# Side-chain changes in an antibody Fv against a DUF2442 protein

The surface this antibody Fv covers combines hydrophobic and aromatic side chains, an arginine on a helix, and a stretch of strand carrying acidic residues. It belongs to a DUF2442 domain-containing protein from Rhodospirillales. All structures and outcomes here are computed predictions, plausible but untested by experiment.

Target sequence: MNLFEITAAVAHPDHTVTITWTDGMIGVVDFLPIIDRGGWFTPLRDGDYFAATMVVLPGGAGVTWPEEIDYSADFLRLVAFPDGLPG

Starting design: VH: QVQLVQSGAEVKKPGASVKVSCKAFGYTSTIPSTHWVRQAPGQGLEWVGWIKRVRGRTNYAQKFQGRVTMTRDTSISTAYMELSRLRSDDTAVYYCARENMFLLAMVIWGQGTMVTVSS VL: DIQMTQSPSSVSASVGDRVTIACRASESIDYNVNWYQQRPGKAPQLLIYAASTLYSGVPSRFSGSGSGTDFTLTINSLQPEDFATYYCQQDYTRSGTFGGGTKLEIK

Modelled complex:
């Protein structure tokens, strides 16, 4: 497993998150498509809430919101850089 | 290629417990949740619960609350489901499946583990 | 919990036929439905997610539609490999509730 931990992440009201990993790479993940699914994600439709409540997990393992919506650092890396790491 | 490989078939008596394993092979897993789904002979699919990879949090179907425990060991890419106080109607094939969190769908399935509970 | 009701429970059809399978949710779930195919003795495989989006590698003869409470899976021009059981599944609550399944049999 290539373990790129998150060193910084900023969620924005437009439902994007800017992420920096331990290797210095910076990427942007657009959460709007999943948020538009509704259901569990409905509270995150409020862009100010989305931006204010995201937290980086201990050790940079991922990001989380109060609704127990978690995304791991390595999953977010692949979303941001889909051509990224060799298998 | 990515694969989920489950432990072998089990035969149990009523009242016993069973622990099924699900190991990921092929490359680093980026899928945050492992679902467990069972299928009794000749019947449909029944969701048992999930465990999140990152925090190990669980969510169980109400029917299994108090009898099921899901764990994982991220160092060996393995998820586990333990079902206790087995009854004959727990006889089923138990599948593990990994969710893609941007599809919200179970995209990778294990081969299934037959658990037979008989007196 | 959200209930998912599939109909019919089984259907007989011939190669080349068009088949439609229905799935109804007990409350509105927007477009949060997935469809799976299960061939005899095999694990299920994803066909469609988000009600209408084909999963990678799925033949274009499969299509999904619907929103709210009523959803359909359509198979245009059945092939021999399509004789299987089909399940809908809601992911609105993240609890993975499945429909009862529809067995598609060769006539």
């Amino acid at each position: 497993m290539n373990l790129f931990e998150i060193t910084a992440a900023v969620a924005h009201p437009d439902h994007t998150v800017t992420i920096t990993w331990t290797d210095g790479m910076i990427g942007v993940v657009d959460f709007l498509p999943i948020i538009d699914r509704g259901g569990w994600f409905t509270p995150l439709r409020d862009g100010d809430y989305f931006a204010a409540t995201m937290v980086v997990l201990p050790g940079g393992a991922g990001v989380t919101w109060p609704e127990e919506i978690d995304y791991s650092a390595d999953f977010l890396r692949l979303v941001a850089f889909p051509d990224g790491l060799p298998g | 290629q990515v694969q989920l490989v489950q432990s072998g078939a089990e035969v149990k008596k009523p009242g016993a417990s069973v622990k099924v394993s699900c190991k990921a092979f092929g490359y680093t897993s980026t899928i945050p949740s492992t679902h467990w789904v069972r299928q009794a002979p000749g019947q449909g699919l029944e969701w048992v619960g999930w465990i999140k990879r990152v925090r190990g949090r669980t969510n169980y179907a109400q029917k299994f609350q108090g009898r099921v425990t899901m764990t994982r060991d991220t160092s060996i890419s393995t998820a586990y489901m333990e079902l206790s106080r087995l009854r004959s109607d727990d006889t089923a094939v138990y599948y593990c499946a990994r969710e893609n969190m941007f599809l919200l769908a179970m995209v990778i399935w294990g081969q299934g583990t037959m658990v037979t509970v008989s007196s | 919990d959200i209930q998912m009701t599939q109909s019919p429970s089984s259907v007989s059809a011939s190669v080349g036929d068009r088949v439609t399978i229905a799935c109804r949710a007990s409350e509105s779930i927007d477009y949060n439905v997935n469809w799976y195919q299960q061939r005899p003795g095999k694990a299920p495989q994803l066909l469609i997610y988000a009600a209408s989006t084909l999963y990678s590698g799925v033949p274009s003869r499969f299509s999904g539609s619907g929103s709210g409470t009523d959803f359909t899976l359509t198979i245009n021009s059945l092939q021999p490999e399509d004789f299987a059981t089909y399940y809908c599944q809601q992911d609105y609550t993240r609890s993975g509730t499945f429909g009862g399944g529809t067995k598609l049999e060769i006539k």

Binder residues are marked HC (heavy chain) or LC (light chain), and unmarked residues are the target's. Numbering runs sequentially along each chain, without an antibody scheme. Each variant makes one change to the incumbent, the best design so far.

## HC R57K

HC R57, in CDR-H2, rests against the target's E68. With lysine here, the variant is predicted to associate about as readily as the incumbent, so arginine stays. Lysine adds a salt bridge to the E68 contact, while HC R55 loses touch with T64. The gain and loss may offset each other.

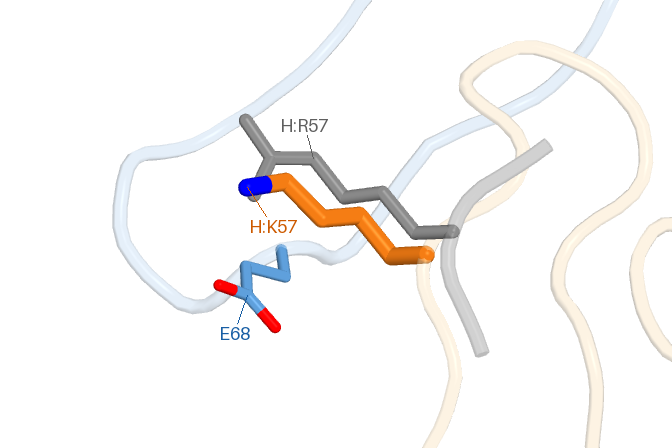
HC R57K beside target E68, with the old side chain gray, the new one orange and the target blue. Throughout, dashed lines are the polar contacts of just the one model drawn; the text counts only contacts that most of the models share.

## LC Y31N

LC Y31, in CDR-L1, hydrogen-bonds to the backbone of D36 and lies against R37. Modelled in the complex, the asparagine variant seems much the same as a binder and is not kept. Asparagine only grazes R37, and HC R55 again leaves T64. The tyrosine's contacts apparently contribute little.

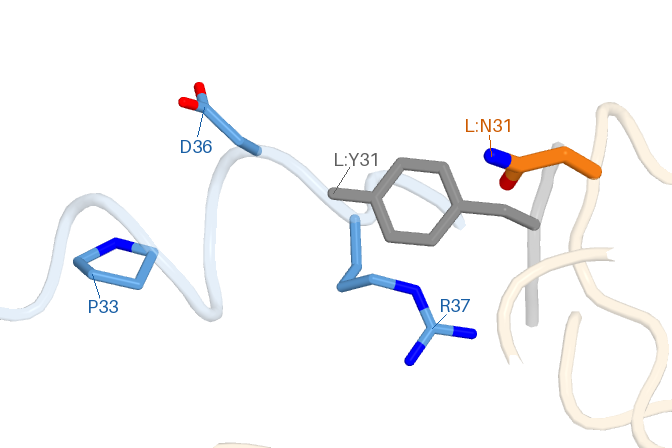
LC Y31N with target P33, D36 and R37.

## LC N32D

Next door, LC N32 hydrogen-bonds to the backbone of R37. Once aspartate replaces it, affinity is expected to be lower, and the incumbent stands. The complex cannot be placed with confidence, so there are no new contacts to interpret. One possibility is that the site prefers an amide, which can donate a hydrogen bond where a carboxylate cannot.

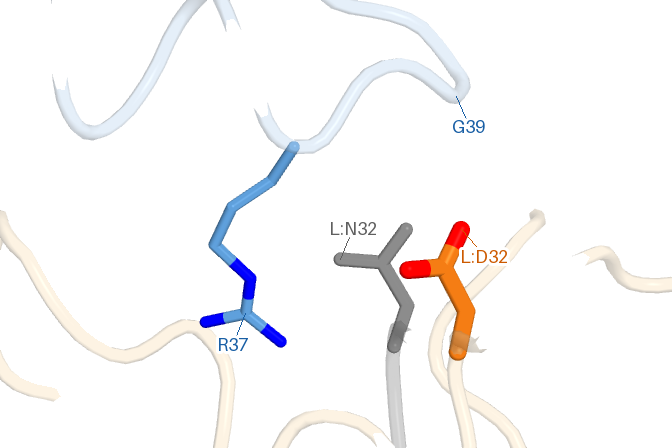
LC N32D with target R37 and G39.

## HC K52N

HC K52, in CDR-H2, only brushes E68 and D70. Taken on its own, the change to asparagine appears to favor predicted binding by a large margin, and this variant becomes the incumbent.

Asparagine hydrogen-bonds to the backbone of D70. Around it, HC V54 gains contact with Y71, HC R55 with D70 and HC F102 with V29, while HC M101 leaves Y71 and F75. A defined bond to the strand probably seats the loop better than a lysine that sits near acidic residues without pairing with them.

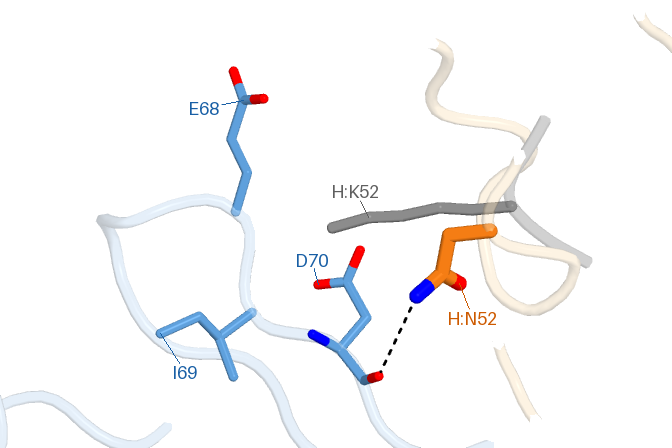
HC K52N with target E68, I69 and D70.

## HC T30I

In the incumbent, HC T30 of CDR-H1 sits against the helical residues D74 and F75. Isoleucine placed here seems favorable to modelled binding and is carried forward. It keeps those contacts and reaches L78, although HC V54 loses Y71. Trading a hydroxyl for more hydrocarbon likely suits this greasy side of the helix.

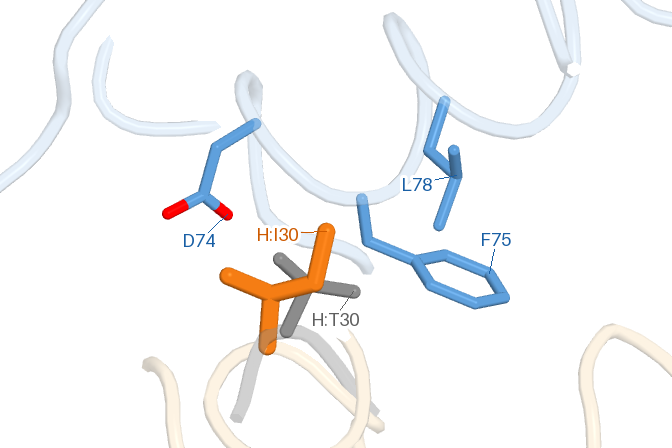
HC T30I with target D74, F75 and L78.

## LC N32R

LC N32, still bonded to the R37 backbone, now becomes arginine. The variant is predicted to associate less readily than the incumbent and is dropped. The new side chain lies against R37 without the hydrogen bond. The salt bridge from LC D91 to R37 disappears, as does the contact of HC M101 with V79. A long cation beside the target's own arginine plausibly disturbs the polar network holding it.

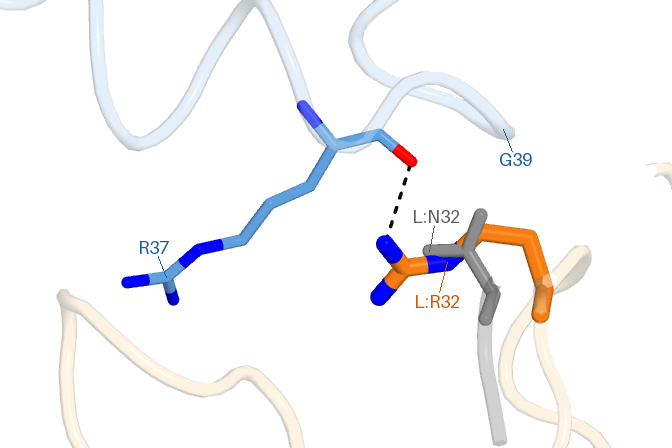
LC N32R with target R37 and G39.

## HC I31L

HC I31, in CDR-H1, makes only glancing contact with F75. Modelled with the target, the leucine variant is seemingly a stronger binder, and it takes over as incumbent.

Leucine settles against F75, and HC V54 regains Y71, while HC Y27 loses L78 and HC I30 loses F75. Since isoleucine and leucine are isomers, shape is the likely reason: moving the branch one carbon outward may present the methyl groups better to the ring.

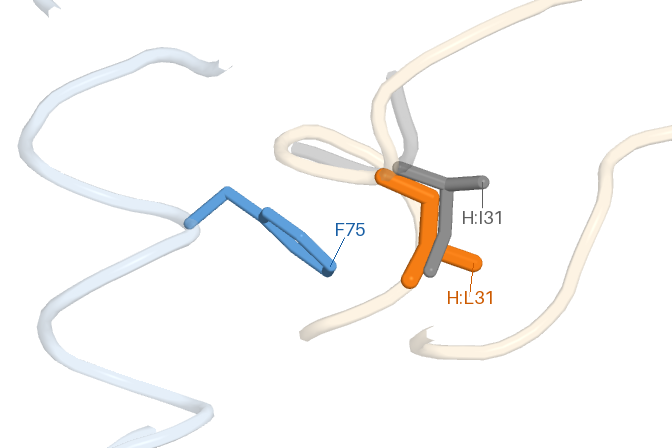
HC I31L with target F75.

## LC R94K

LC R94, in CDR-L3, touches W40 and E68 and hydrogen-bonds to the backbone of E67. With lysine in the sequence, computed affinity is essentially unchanged, so arginine remains. Lysine preserves the W40 contact and the backbone bond, and forms a salt bridge with E68. Either long, positive side chain seems able to do this job.

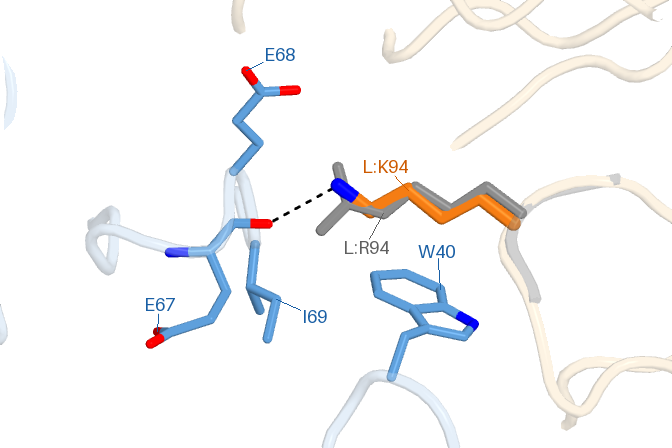
LC R94K with target W40, E67, E68 and I69.

## HC N52R

HC N52 holds the backbone of D70 through a hydrogen bond. By itself, a change to arginine appears neutral for predicted binding and is not adopted.

Arginine keeps that bond and adds a salt bridge to D70, while HC Y27 picks up L78 and HC W50 picks up W40. However, HC R57 gives up its own bridge to D70 and its packing against E68 and D70. One arginine may simply be displacing the other.

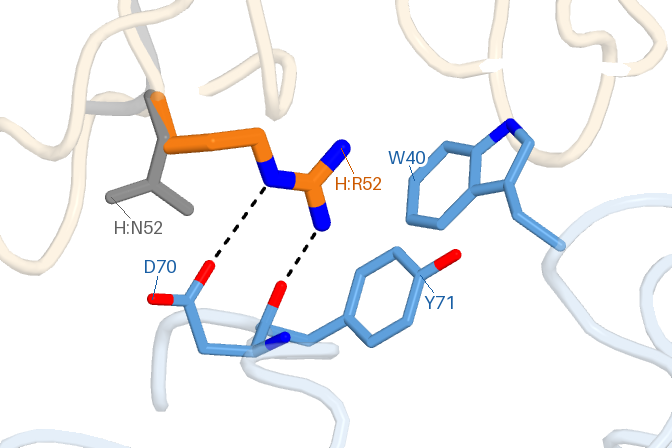
HC N52R with target W40, D70 and Y71.

## HC F102L

HC F102, in CDR-H3, nestles among V29, F31, I34, Y71 and F75. Putting leucine into the incumbent seems inconsequential for modelled binding, and phenylalanine stays. Leucine retains F31, Y71 and F75 and exchanges V29 and I34 for V79, while LC N32 loses its bond to R37. This hydrophobic patch apparently does not require an aromatic partner.

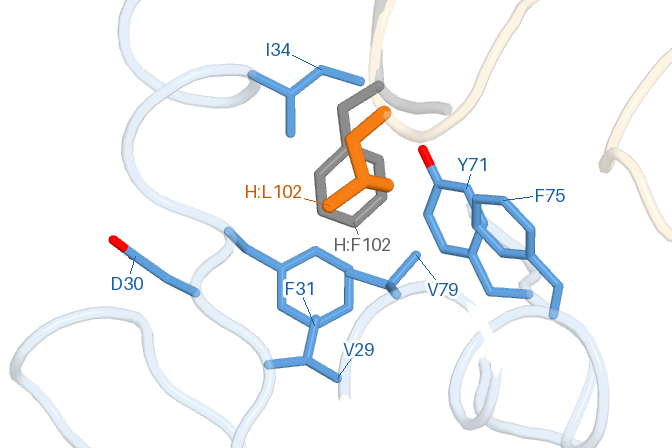
HC F102L with target V29, F31, I34, Y71, F75 and V79.

## HC V54F

HC V54, in CDR-H2, is surrounded by L57, A61, D70, Y71 and S72. The phenylalanine variant is expected to associate less readily than the incumbent and is set aside.

The ring keeps all those neighbors and adds G62, but contacts vanish between HC L31 and F75, HC P32 and Y71, and HC R57 and D70. Extra bulk in an already filled spot probably pushes nearby residues off the target.

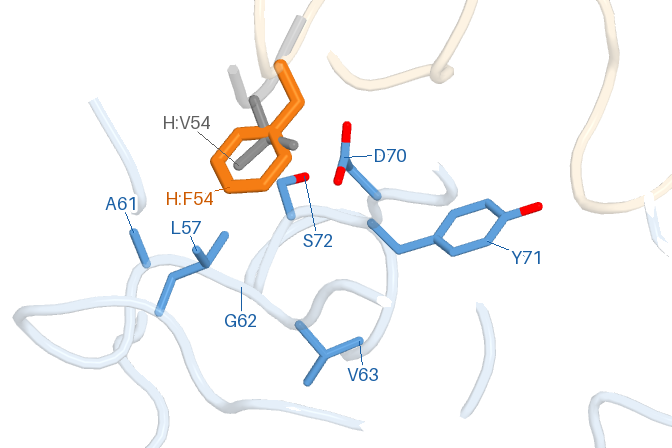
HC V54F with target L57, A61, G62, D70, Y71 and S72.

## LC Y31N in the updated background

In this incumbent, LC Y31 makes just its hydrogen bond to the D36 backbone. The asparagine variant, modelled in the complex, looks no different as a binder, and tyrosine is retained. The bond gives way to a faint touch on R37. Seeing this in both backgrounds strengthens the inference that the bond is dispensable.

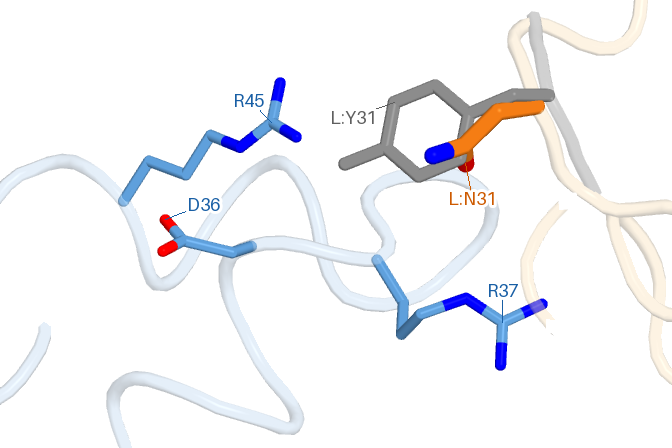
LC Y31N with target D36, R37 and R45.

## HC L31W

HC L31 rests on F75. Once tryptophan takes its place, predicted affinity is lower, so leucine stays. The indole still meets F75, and HC M101 gains contacts with W40 and Y71, including a backbone hydrogen bond to the latter. Meanwhile HC P32 and HC V54 lose Y71, and HC R55 loses its salt bridge with D70. Accommodating the large ring seems to cost more than it returns.

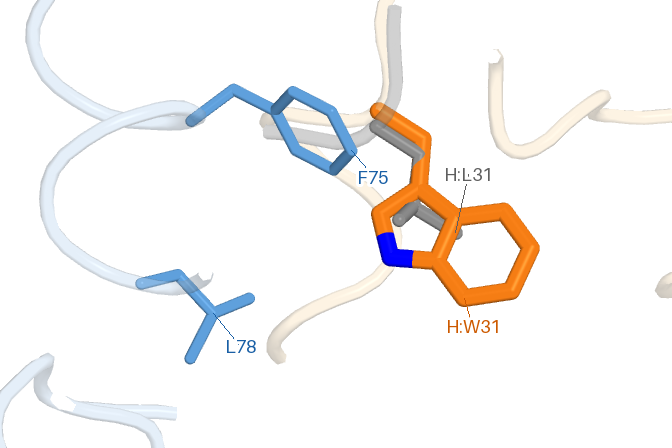
HC L31W with target F75 and L78.

## HC N52H

Here histidine replaces HC N52, the partner of the D70 backbone. This change alone is predicted to disfavor binding heavily, and it is rejected.

Histidine keeps the hydrogen bond and presses against D70. HC M101 gains Y71 and HC L103 gains a backbone hydrogen bond to R37, but HC P32 and HC V54 lose Y71, and HC R55 no longer packs against D70. A rigid ring may fit poorly where a small amide or flexible arginine can adjust, though the contacts do not explain so large a drop.

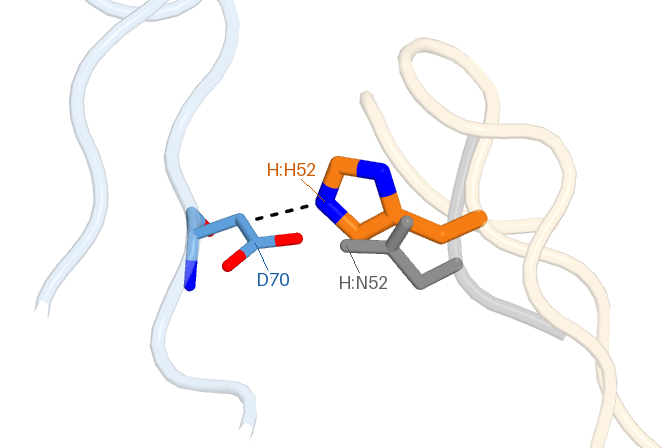
HC N52H with target D70.

## HC N52K

This change returns HC N52, with its bond to D70, to the starting lysine. In the incumbent it seems unfavorable to computed binding, and asparagine remains. Lysine merely skims W40, E68 and D70, while HC R55 loses its salt bridge to D70 and HC R57 its packing there. Since arginine is tolerated, the missing backbone bond is a likelier cause than positive charge.

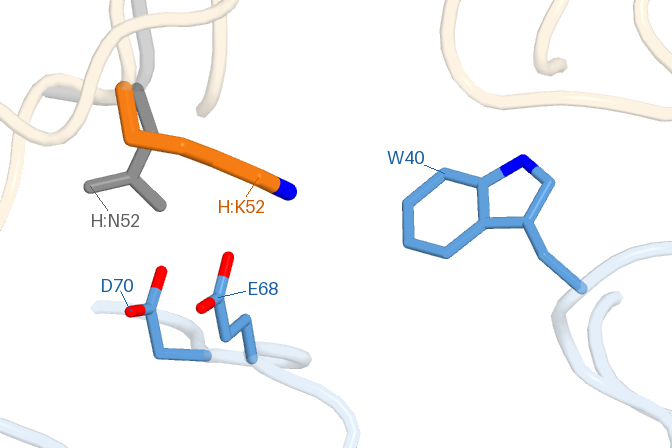
HC N52K with target W40, E68 and D70.

## LC Y92V

LC Y92, in CDR-L3, covers G39 and shares a backbone-to-backbone hydrogen bond with W40. The valine variant is predicted to associate about as readily as the incumbent and is not taken forward.

Valine makes only light contact along R37 to W40. Elsewhere, HC N52 gains a hydrogen bond to D70, HC N100 meets F75, and HC M101 trades L78 for W40, while HC P32 and HC V54 lose Y71. The heavy-chain gains may compensate for the losses.

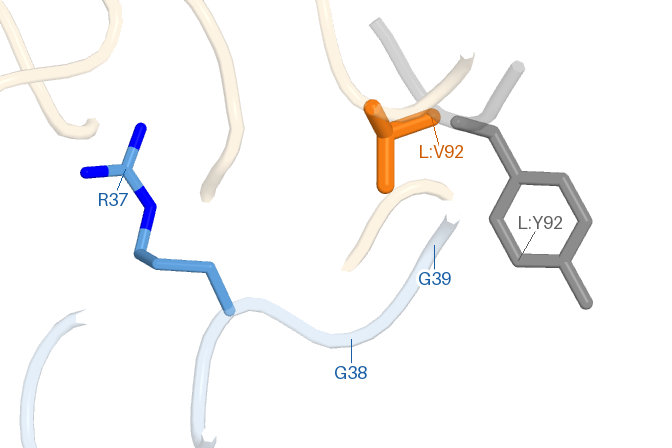
LC Y92V with target R37, G38 and G39.

## LC Y49W

LC Y49 is a framework residue that scarcely reaches R37. Modelled with the target, the tryptophan variant is seemingly an equivalent binder, so the incumbent stands. The larger ring does lie against R37, but perhaps adds little because other binder residues already surround that arginine.

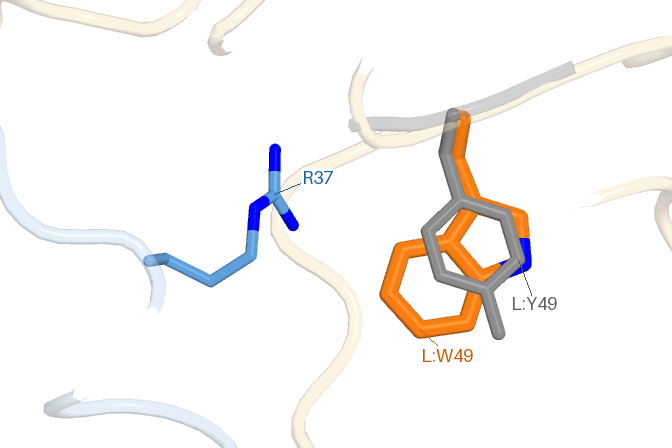
LC Y49W with target R37.

## The best design overall

The best design carries HC T30I, HC I31L and HC K52N. It is predicted to bind far better than the start, with a confidently modelled interface.

Final sequence: VH: QVQLVQSGAEVKKPGASVKVSCKAFGYTSILPSTHWVRQAPGQGLEWVGWINRVRGRTNYAQKFQGRVTMTRDTSISTAYMELSRLRSDDTAVYYCARENMFLLAMVIWGQGTMVTVSS VL: DIQMTQSPSSVSASVGDRVTIACRASESIDYNVNWYQQRPGKAPQLLIYAASTLYSGVPSRFSGSGSGTDFTLTINSLQPEDFATYYCQQDYTRSGTFGGGTKLEIK

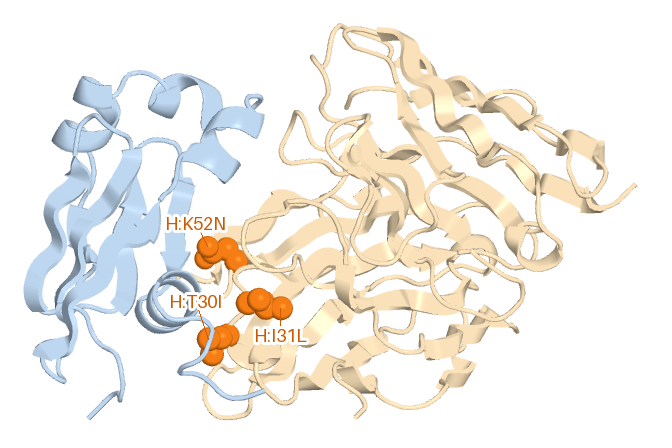
The whole final complex, with the target pale blue, the binder pale orange, and HC T30I, HC I31L and HC K52N as orange spheres.

## What this target wants from a binder

Along the acidic strand, the predictions favor asparagine at HC 52, bonded to the D70 backbone, with arginine a comparable alternative. Lysine misses that bond, and histidine fares far worse than asparagine despite making it. Nearby, compact valine is preferred to phenylalanine at HC 54. Positive side chains at HC 53, HC 55 and HC 57 pair with the acidic D74, D70 and E68.

Against the helix bearing F75 and L78, the predictions favor medium aliphatic residues: isoleucine at HC 30 and leucine at HC 31. The adjoining hydrophobic patch accepts phenylalanine or leucine at HC 102.

Around R37, asparagine is favored at LC 32, alongside the salt bridge from LC D91, a position never varied. LC 31, LC 49, LC 92 and LC 94 tolerate the changes tried without gaining from them. The predictions argue against aspartate or arginine at LC 32, and against the rings tried at HC 31, HC 52 and HC 54, which keep their local contacts while their neighbors lose others.